Engineer: The target is ThiS, a small bacterial sulfur carrier in thiamine biosynthesis, and the binder is a nanobody.

Target sequence: MRIVFLPSRKELELRGSYRVADLLRELKLLPGTVLVIRNNEMLTTEDLVDDTDTVEIRNVISGGAA

Starting nanobody: QVKLQQSGGGLVQPGGSLRLSCAASESVSGISREGWYRQAPGNQRELVATIDSDGNIKYADSVKGRFTISRDNAKNTVYLQMNNLEPGDTAVYYCNLKVQITIRLAIVYWGQGTQVTVSS

In silico complex, binder last:
């Protein structure tokens, strides 16, 4: 799968199929600290991603917009 | 932080030649693949040529015999020699560098893109 971190646009390639929870563990990211997005839709920790997917990862914004 | 700087594009007549360059900002260890991709307006980005760490080279069928990928390790630079250019070769060309971290995980770097236009 192609992984794009936002806003930095750092790009990784990760081979295999993962539940989102296991993807985050592989990348050493804590669930709840990031949003995982595919095709403009947020994924849950139980969703599956594979080698055909492009996944965007953003930090969780904890404050409201001002 | 590795940055890829592209050069060598431009406007050329059919049958002409161009040489594209892609220079890395520093020497990079762990490279598993380097390559060239292109994207014409309205199309998806397509593979043009790749060279892997074992020296195996792959070309798209549409460019075989006309394009040559090469590497100069002393200059941290990958080249694409493009001969007998056709209007169908018109696209933005991107170089790509893949650095292997683990057997399953790689960092992927892209150049900024360079325009190649083949027109009379």
């Amino acid at each position: 799968m192609r992984i794009v971190f936002l806003p930095s646009r750092k790009e990784l390639e990760l081979r295999g199929s993962y539940r989102v929870a296991d993807l985050l563990r592989e990348l050493k990211l804590l669930p709840g600290t990031v949003l995982v997005i595919r095709n403009n839709e947020m994924l849950t920790t139980e969703d599956l991603v594979d080698d055909t997917d492009t996944v965007e990862i953003r930090n969780v914004i904890s404050g409201g917009a001002a | 932080q590795v940055k890829l700087q592209q050069s060598g594009g431009g406007l050329v007549q059919p049958g002409g030649s161009l040489r594209l360059s892609c220079a890395a900002s520093e020497s990079v260890s762990g490279i598993s693949r380097e390559g060239w991709y292109r994207q014409a307006p309205g199309n998806q980005r397509e593979l043009v040529a790749t060279i892997d760490s074992d020296g195996n080279i792959k070309y798209a069928d549409s460019v075989k015999g006309r394009f040559t990928i090469s590497r100069d390790n002393a200059k941290n630079t990958v080249y694409l020699q493009m001969n007998n250019l056709e209007p169908g070769d018109t696209a933005v060309y991107y170089c790509n560098l893949k650095v292997q971290i683990t057997i399953r995980l790689a960092i992927v770097y892209w150049g900024q893109g360079t325009q190649v236009t083949v027109s009379s």

Where do they meet?

Analyst: Along the target strand from Lys10 to Arg15, near a helix carrying Glu26 and Leu27. Structures and binding effects here are all predictions, with no binder made or tested. Numbering is sequential along each chain, without an antibody scheme.

In the binder's CDR3 loop, Arg104, Ala106 and Val108 form backbone hydrogen bonds with target Arg15, Glu13 and Glu11, respectively. Binder Leu105 rests against target Leu12 and Leu14, and binder Ile107 against Leu12. Binder Lys98 forms a salt bridge with target Glu13, and framework Trp110 hydrogen-bonds to target Glu11.

Engineer: Each mutant swaps binder residues in the parent, the best design so far. What do p.Ser32Asp, p.Ile103Pro and p.Ala106Leu do?

Analyst: They bring a predicted gain, making this mutant the parent. Asp32, in CDR1, adds a salt bridge to target Arg15, which Pro103 grazes. Leu106 keeps alanine's backbone bond and reaches across target Glu13 and Arg15. Charge pairing and added packing may both help.

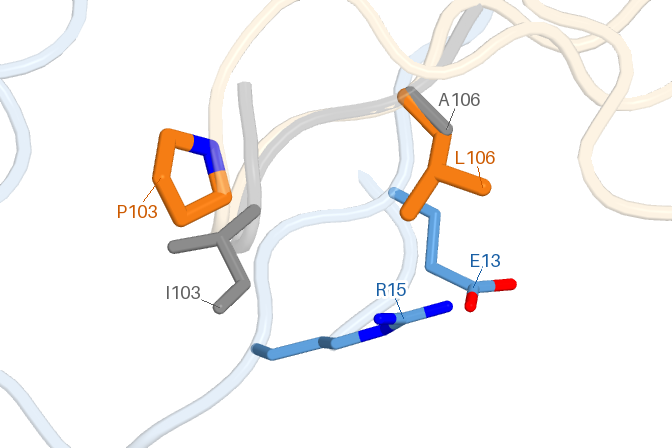
Swaps p.Ala106Leu and p.Ile103Pro beside target Glu13 and Arg15, with old side chains gray, new ones orange and target residues blue. Throughout, dashed lines are the polar contacts of just the one model drawn; some don't hold up in repeat predictions, and the text doesn't count them.

Engineer: What about p.Gly30Asn and p.Glu34Asn, in CDR1?

Analyst: The mutant ranks higher, and both swaps stay. Neither position holds a steady target contact before or after, so contacts leave this unexplained.

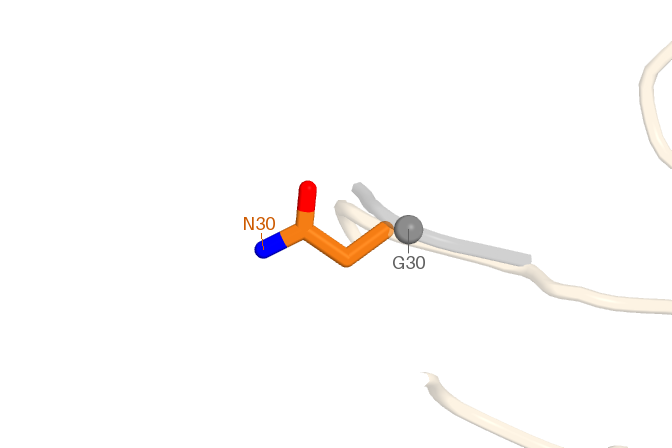
Swap p.Gly30Asn, with no target residue close enough to draw.

Engineer: And p.Arg104Lys, p.Leu106Val and p.Ile107Val?

Analyst: The predicted effect is negative, so the parent stands. Lys104 lacks the hydrogen bond arginine makes to target Tyr18 in this parent. Val106 stops packing on target Glu13, while Val107 still meets target Leu12. The backbone bonds survive, suggesting that shorter reach is the cost.

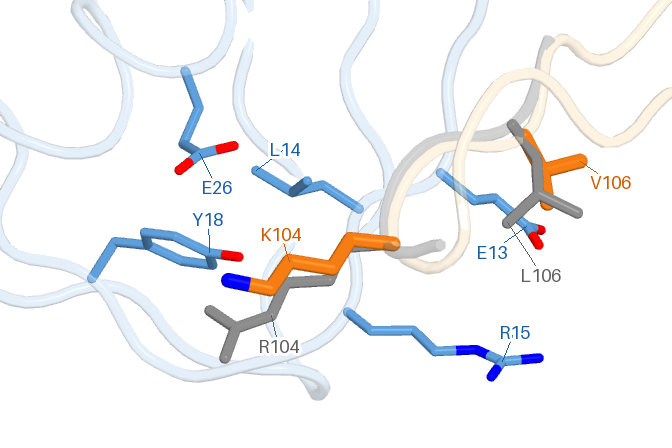
Swaps p.Arg104Lys and p.Leu106Val near target Glu13, Arg15 and Tyr18.

Engineer: How do p.Lys98Tyr, p.Arg104Tyr and p.Ile107Tyr fare?

Analyst: This mutant is far less likely to bind, by the model, and is dropped. Its placement is too uncertain to read contacts. Tyrosine cannot reproduce Lys98's salt bridge to target Glu13, but no swap can be blamed individually.

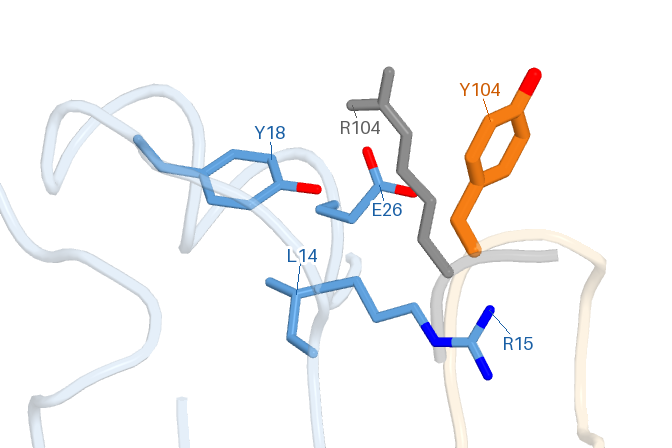
Swap p.Arg104Tyr, laid onto the parent's pose, near target Arg15, Tyr18 and Glu26.

Engineer: What happens with p.Lys98Arg and p.Ile107Thr?

Analyst: A predicted loss, so neither stays. Arg98 keeps the salt bridge to target Glu13 but loses lysine's packing against it. Thr107 still touches target Leu12, with a more polar side chain. Charge alone may not be enough at 98.

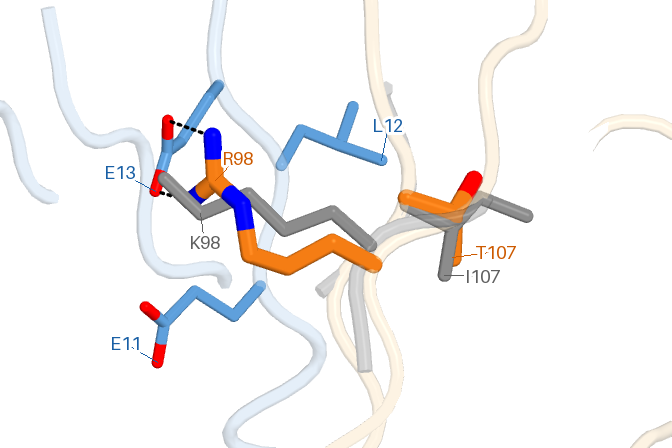
Swaps p.Lys98Arg and p.Ile107Thr near target Leu12 and Glu13.

Engineer: Take p.Ile57Thr, p.Gln100Ala and p.Ile107Asp.

Analyst: This mutant is expected to be a stronger binder and becomes the parent. Asp107 stays against target Leu12 and adds a salt bridge to target Lys10, a plausible contributor. Ala100 gives up a faint touch on target Arg15, and CDR2 position 57 has no steady contact either way.

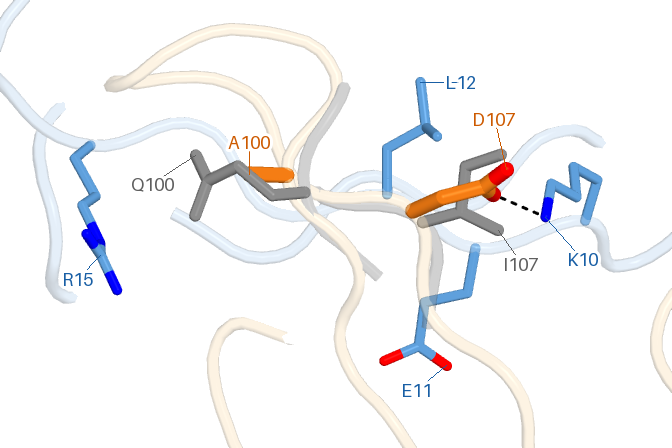
Swaps p.Ile107Asp and p.Gln100Ala near target Lys10, Leu12 and Arg15.

Engineer: What about p.Pro103Lys, p.Arg104Met and p.Val108Ala?

Analyst: The predicted loss is large, and the parent stays. Met104 lies against target Arg15 but cannot form the salt bridge Arg104 now makes with target Glu26. Ala108 loses valine's packing on target Leu12, and Lys103 only brushes target Arg15. New links, from Ala108's backbone to target Lys10 and binder Arg33 to target Glu13, apparently fail to compensate.

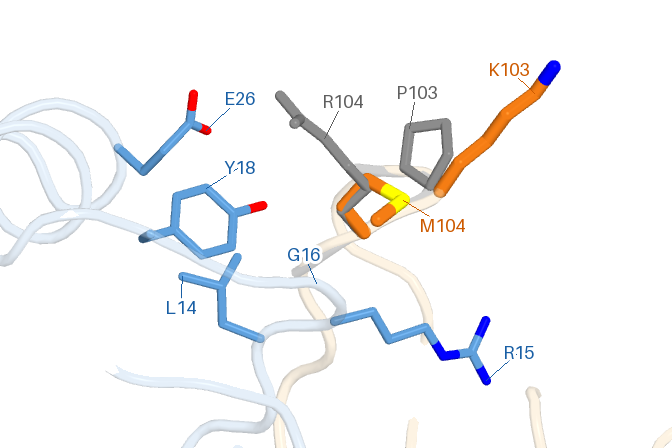
Swaps p.Arg104Met and p.Pro103Lys near target Arg15 and Glu26.

Engineer: And p.Lys98Thr, p.Leu106Met and p.Val108Lys?

Analyst: The mutant ranks lower and is set aside. Met106 and Lys108 preserve the earlier contacts, and both Lys108 and binder Arg33 pick up target Glu13. Short, uncharged Thr98 loses its hold on that glutamate entirely, the likeliest cost.

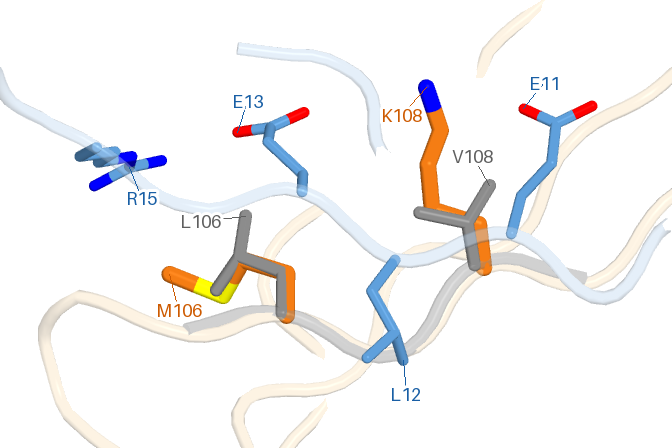
Swaps p.Val108Lys and p.Leu106Met along target Glu11, Leu12 and Glu13.

Engineer: What do p.Arg104His and p.Asp107Trp do?

Analyst: The predicted effect is about neutral, so the parent remains. The salt bridges to target Glu26 and Lys10 both go. However, Trp107 covers target Lys10 and Leu12, and binder Leu106 gains packing on target Arg15. Neither bridge looks indispensable, perhaps because packing substitutes.

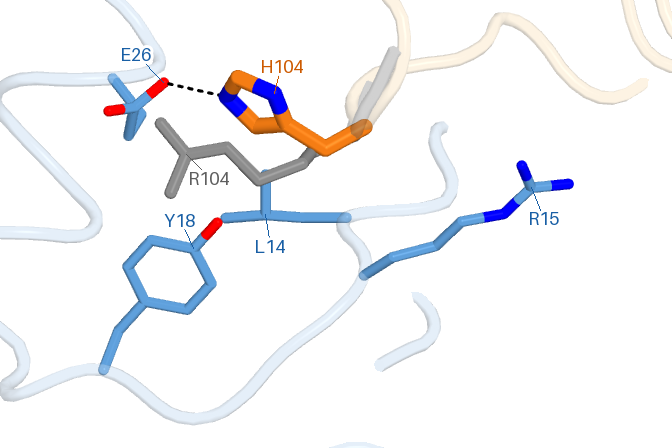
Swap p.Arg104His near target Arg15, Tyr18 and Glu26.

Engineer: How about p.Arg33His, p.Leu105Asn and p.Leu106Asn?

Analyst: The mutant ranks far lower and is discarded, with no reliable binding geometry. In the parent, Leu105 nestles against target Leu12, Leu14 and Leu27, and Leu106 against target Glu13. Polar asparagines probably replace that packing poorly, even with Arg33's charge removed from beside target Arg15.

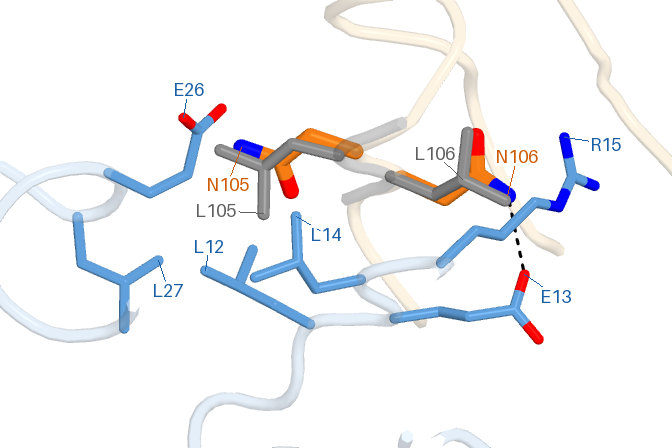
Swaps p.Leu105Asn and p.Leu106Asn near target Leu12, Glu13, Leu14 and Leu27.

Engineer: And p.Pro103Asp with p.Leu105Thr?

Analyst: We should expect a much weaker binder, so the parent stands. Asp103, like proline, only skims target Arg15. Thr105 keeps target Leu12 but loses Leu14 and Leu27, suggesting it is too short or polar for this hydrophobic patch.

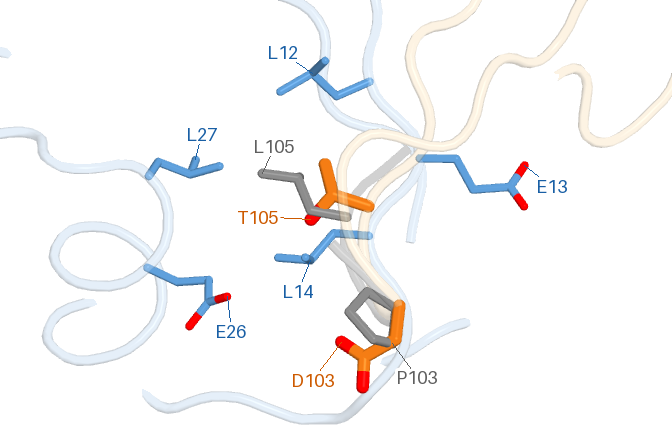
Swaps p.Leu105Thr and p.Pro103Asp, with target Leu12, Leu14 and Leu27.

Engineer: What of p.Leu105Val and p.Val108Ile?

Analyst: The predicted effect is strongly negative, and neither stays. Ile108 adds contacts with target Lys10 and Glu13, but Val105 reaches only Leu14 among the target's leucines. Since valine is hydrophobic too, length and shape probably matter here.

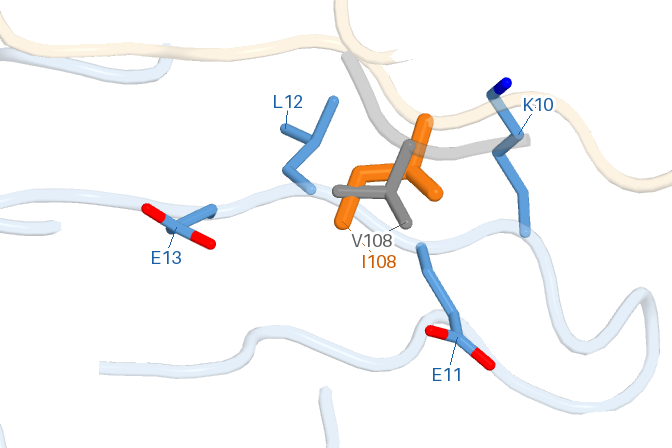
Swap p.Val108Ile beside target Lys10, Glu11, Leu12 and Glu13.

Engineer: What happens with p.Asp32Glu and p.Tyr109Glu?

Analyst: The ranking is essentially unchanged, and so is the parent. Glu32 preserves the salt bridge to target Arg15. Glu109 turns a marginal touch on target Lys10 into a salt bridge, with no evident net benefit.

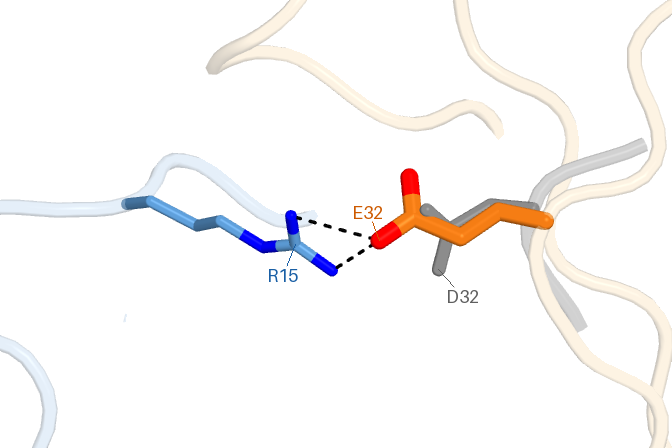
Swap p.Asp32Glu beside target Arg15.

Engineer: Consider p.Arg33Trp, p.Arg104Tyr and p.Leu106His.

Analyst: That is a large predicted loss, so none is kept. Trp33 removes a like charge near target Arg15, but binder Asp32 loses its bridge there. Tyr104 gives up target Glu26, and His106 the packing on target Glu13. Backbone bonds persist, so they seem insufficient without side-chain support.

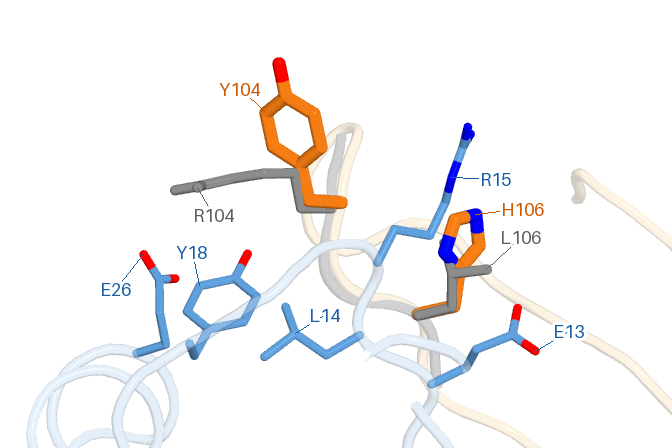
Swaps p.Arg104Tyr and p.Leu106His near target Glu13, Arg15 and Glu26.

Engineer: And p.Asp32Tyr, p.Arg104Lys and p.Leu105Arg?

Analyst: By the model, binding is much less likely, and the parent holds. Tyr32, Lys104 and the unchanged Asp107 lack the parent's bridges to target Arg15, Glu26 and Lys10, respectively. Arg105 only grazes target Leu12, Glu13 and Leu14, and its charge probably suits the leucine patch badly.

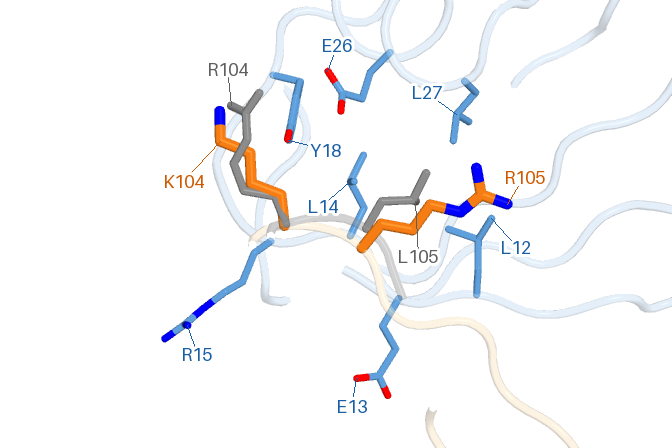
Swaps p.Arg104Lys and p.Leu105Arg near target Leu12, Leu14, Glu26 and Leu27.

Engineer: What about p.Arg33Ser and p.Leu106Phe?

Analyst: The predicted effect is positive, and this becomes the parent. Ser33 removes a positive charge beside target Arg15, though binder Lys98 now sits near that arginine. Phe106 keeps the backbone bond and spreads over target Arg15 as well as Glu13. Reduced repulsion, broader packing or both could be responsible.

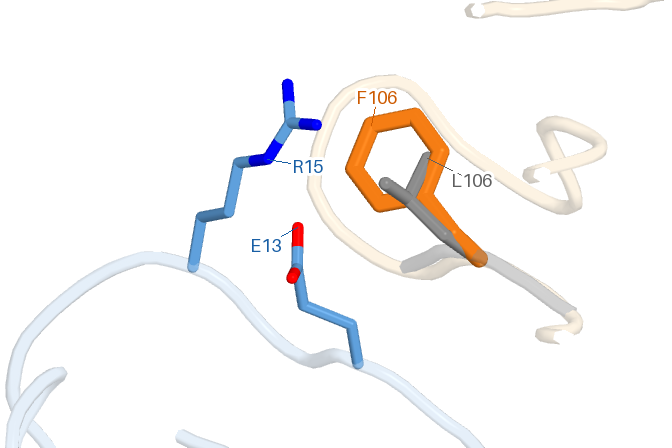
Swap p.Leu106Phe beside target Glu13 and Arg15.

Engineer: And p.Asp32Ser with p.Lys98Arg?

Analyst: The mutant is expected to be a weaker binder, so both are dropped. Ser32 loses the bridge to target Arg15. Arg98 avoids that like charge and still pairs with target Glu13, but again lacks lysine's packing. Either loss could matter.

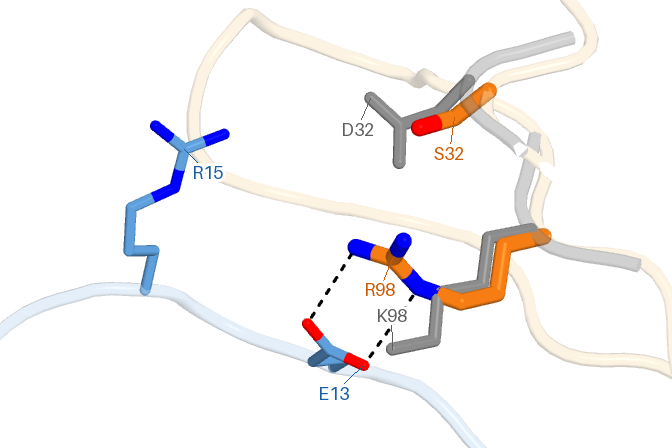
Swaps p.Lys98Arg and p.Asp32Ser near target Glu13 and Arg15.

Engineer: Which design is best overall?

Analyst: The parent carrying p.Gly30Asn, p.Ser32Asp, p.Arg33Ser, p.Glu34Asn, p.Ile57Thr, p.Gln100Ala, p.Ile103Pro, p.Ala106Phe and p.Ile107Asp. It ranks far higher than the start, with a confidently predicted interface.

Final nanobody: QVKLQQSGGGLVQPGGSLRLSCAASESVSNIDSNGWYRQAPGNQRELVATIDSDGNTKYADSVKGRFTISRDNAKNTVYLQMNNLEPGDTAVYYCNLKVAITPRLFDVYWGQGTQVTVSS

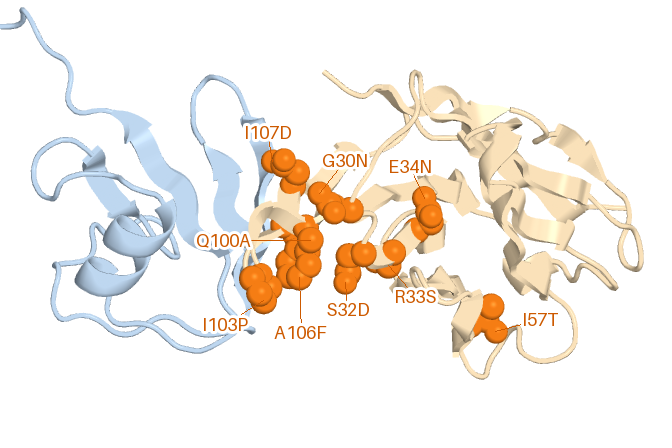
The final complex, with the target pale blue, the binder pale orange and side chains differing from the start as orange spheres.

Engineer: So what does this target want from a binder?

Analyst: The predictions favor backbone pairing from binder positions 104, 106 and 108 to the target strand, backed by fitting side chains. Swaps always come in groups, so individual preferences are inferences.

The clearest is binder Leu105 against target Leu12, Leu14 and Leu27: every mutant putting a shorter, polar or charged residue there ranks far lower. Also favored are phenylalanine or leucine at 106 over target Glu13 and Arg15, lysine at 98 for target Glu13, and an acid at 32 for target Arg15. Val108 and Trp110 stay against target Glu11. Arg104 suits target Glu26, though one histidine mutant holds level. Position 107 looks more tolerant, and its aspartate makes no steady contact in the final design.

The predictions argue against short or polar replacements for the bulk at 106, against replacing Lys98 even with arginine, and possibly against a positive charge at 33 beside target Arg15.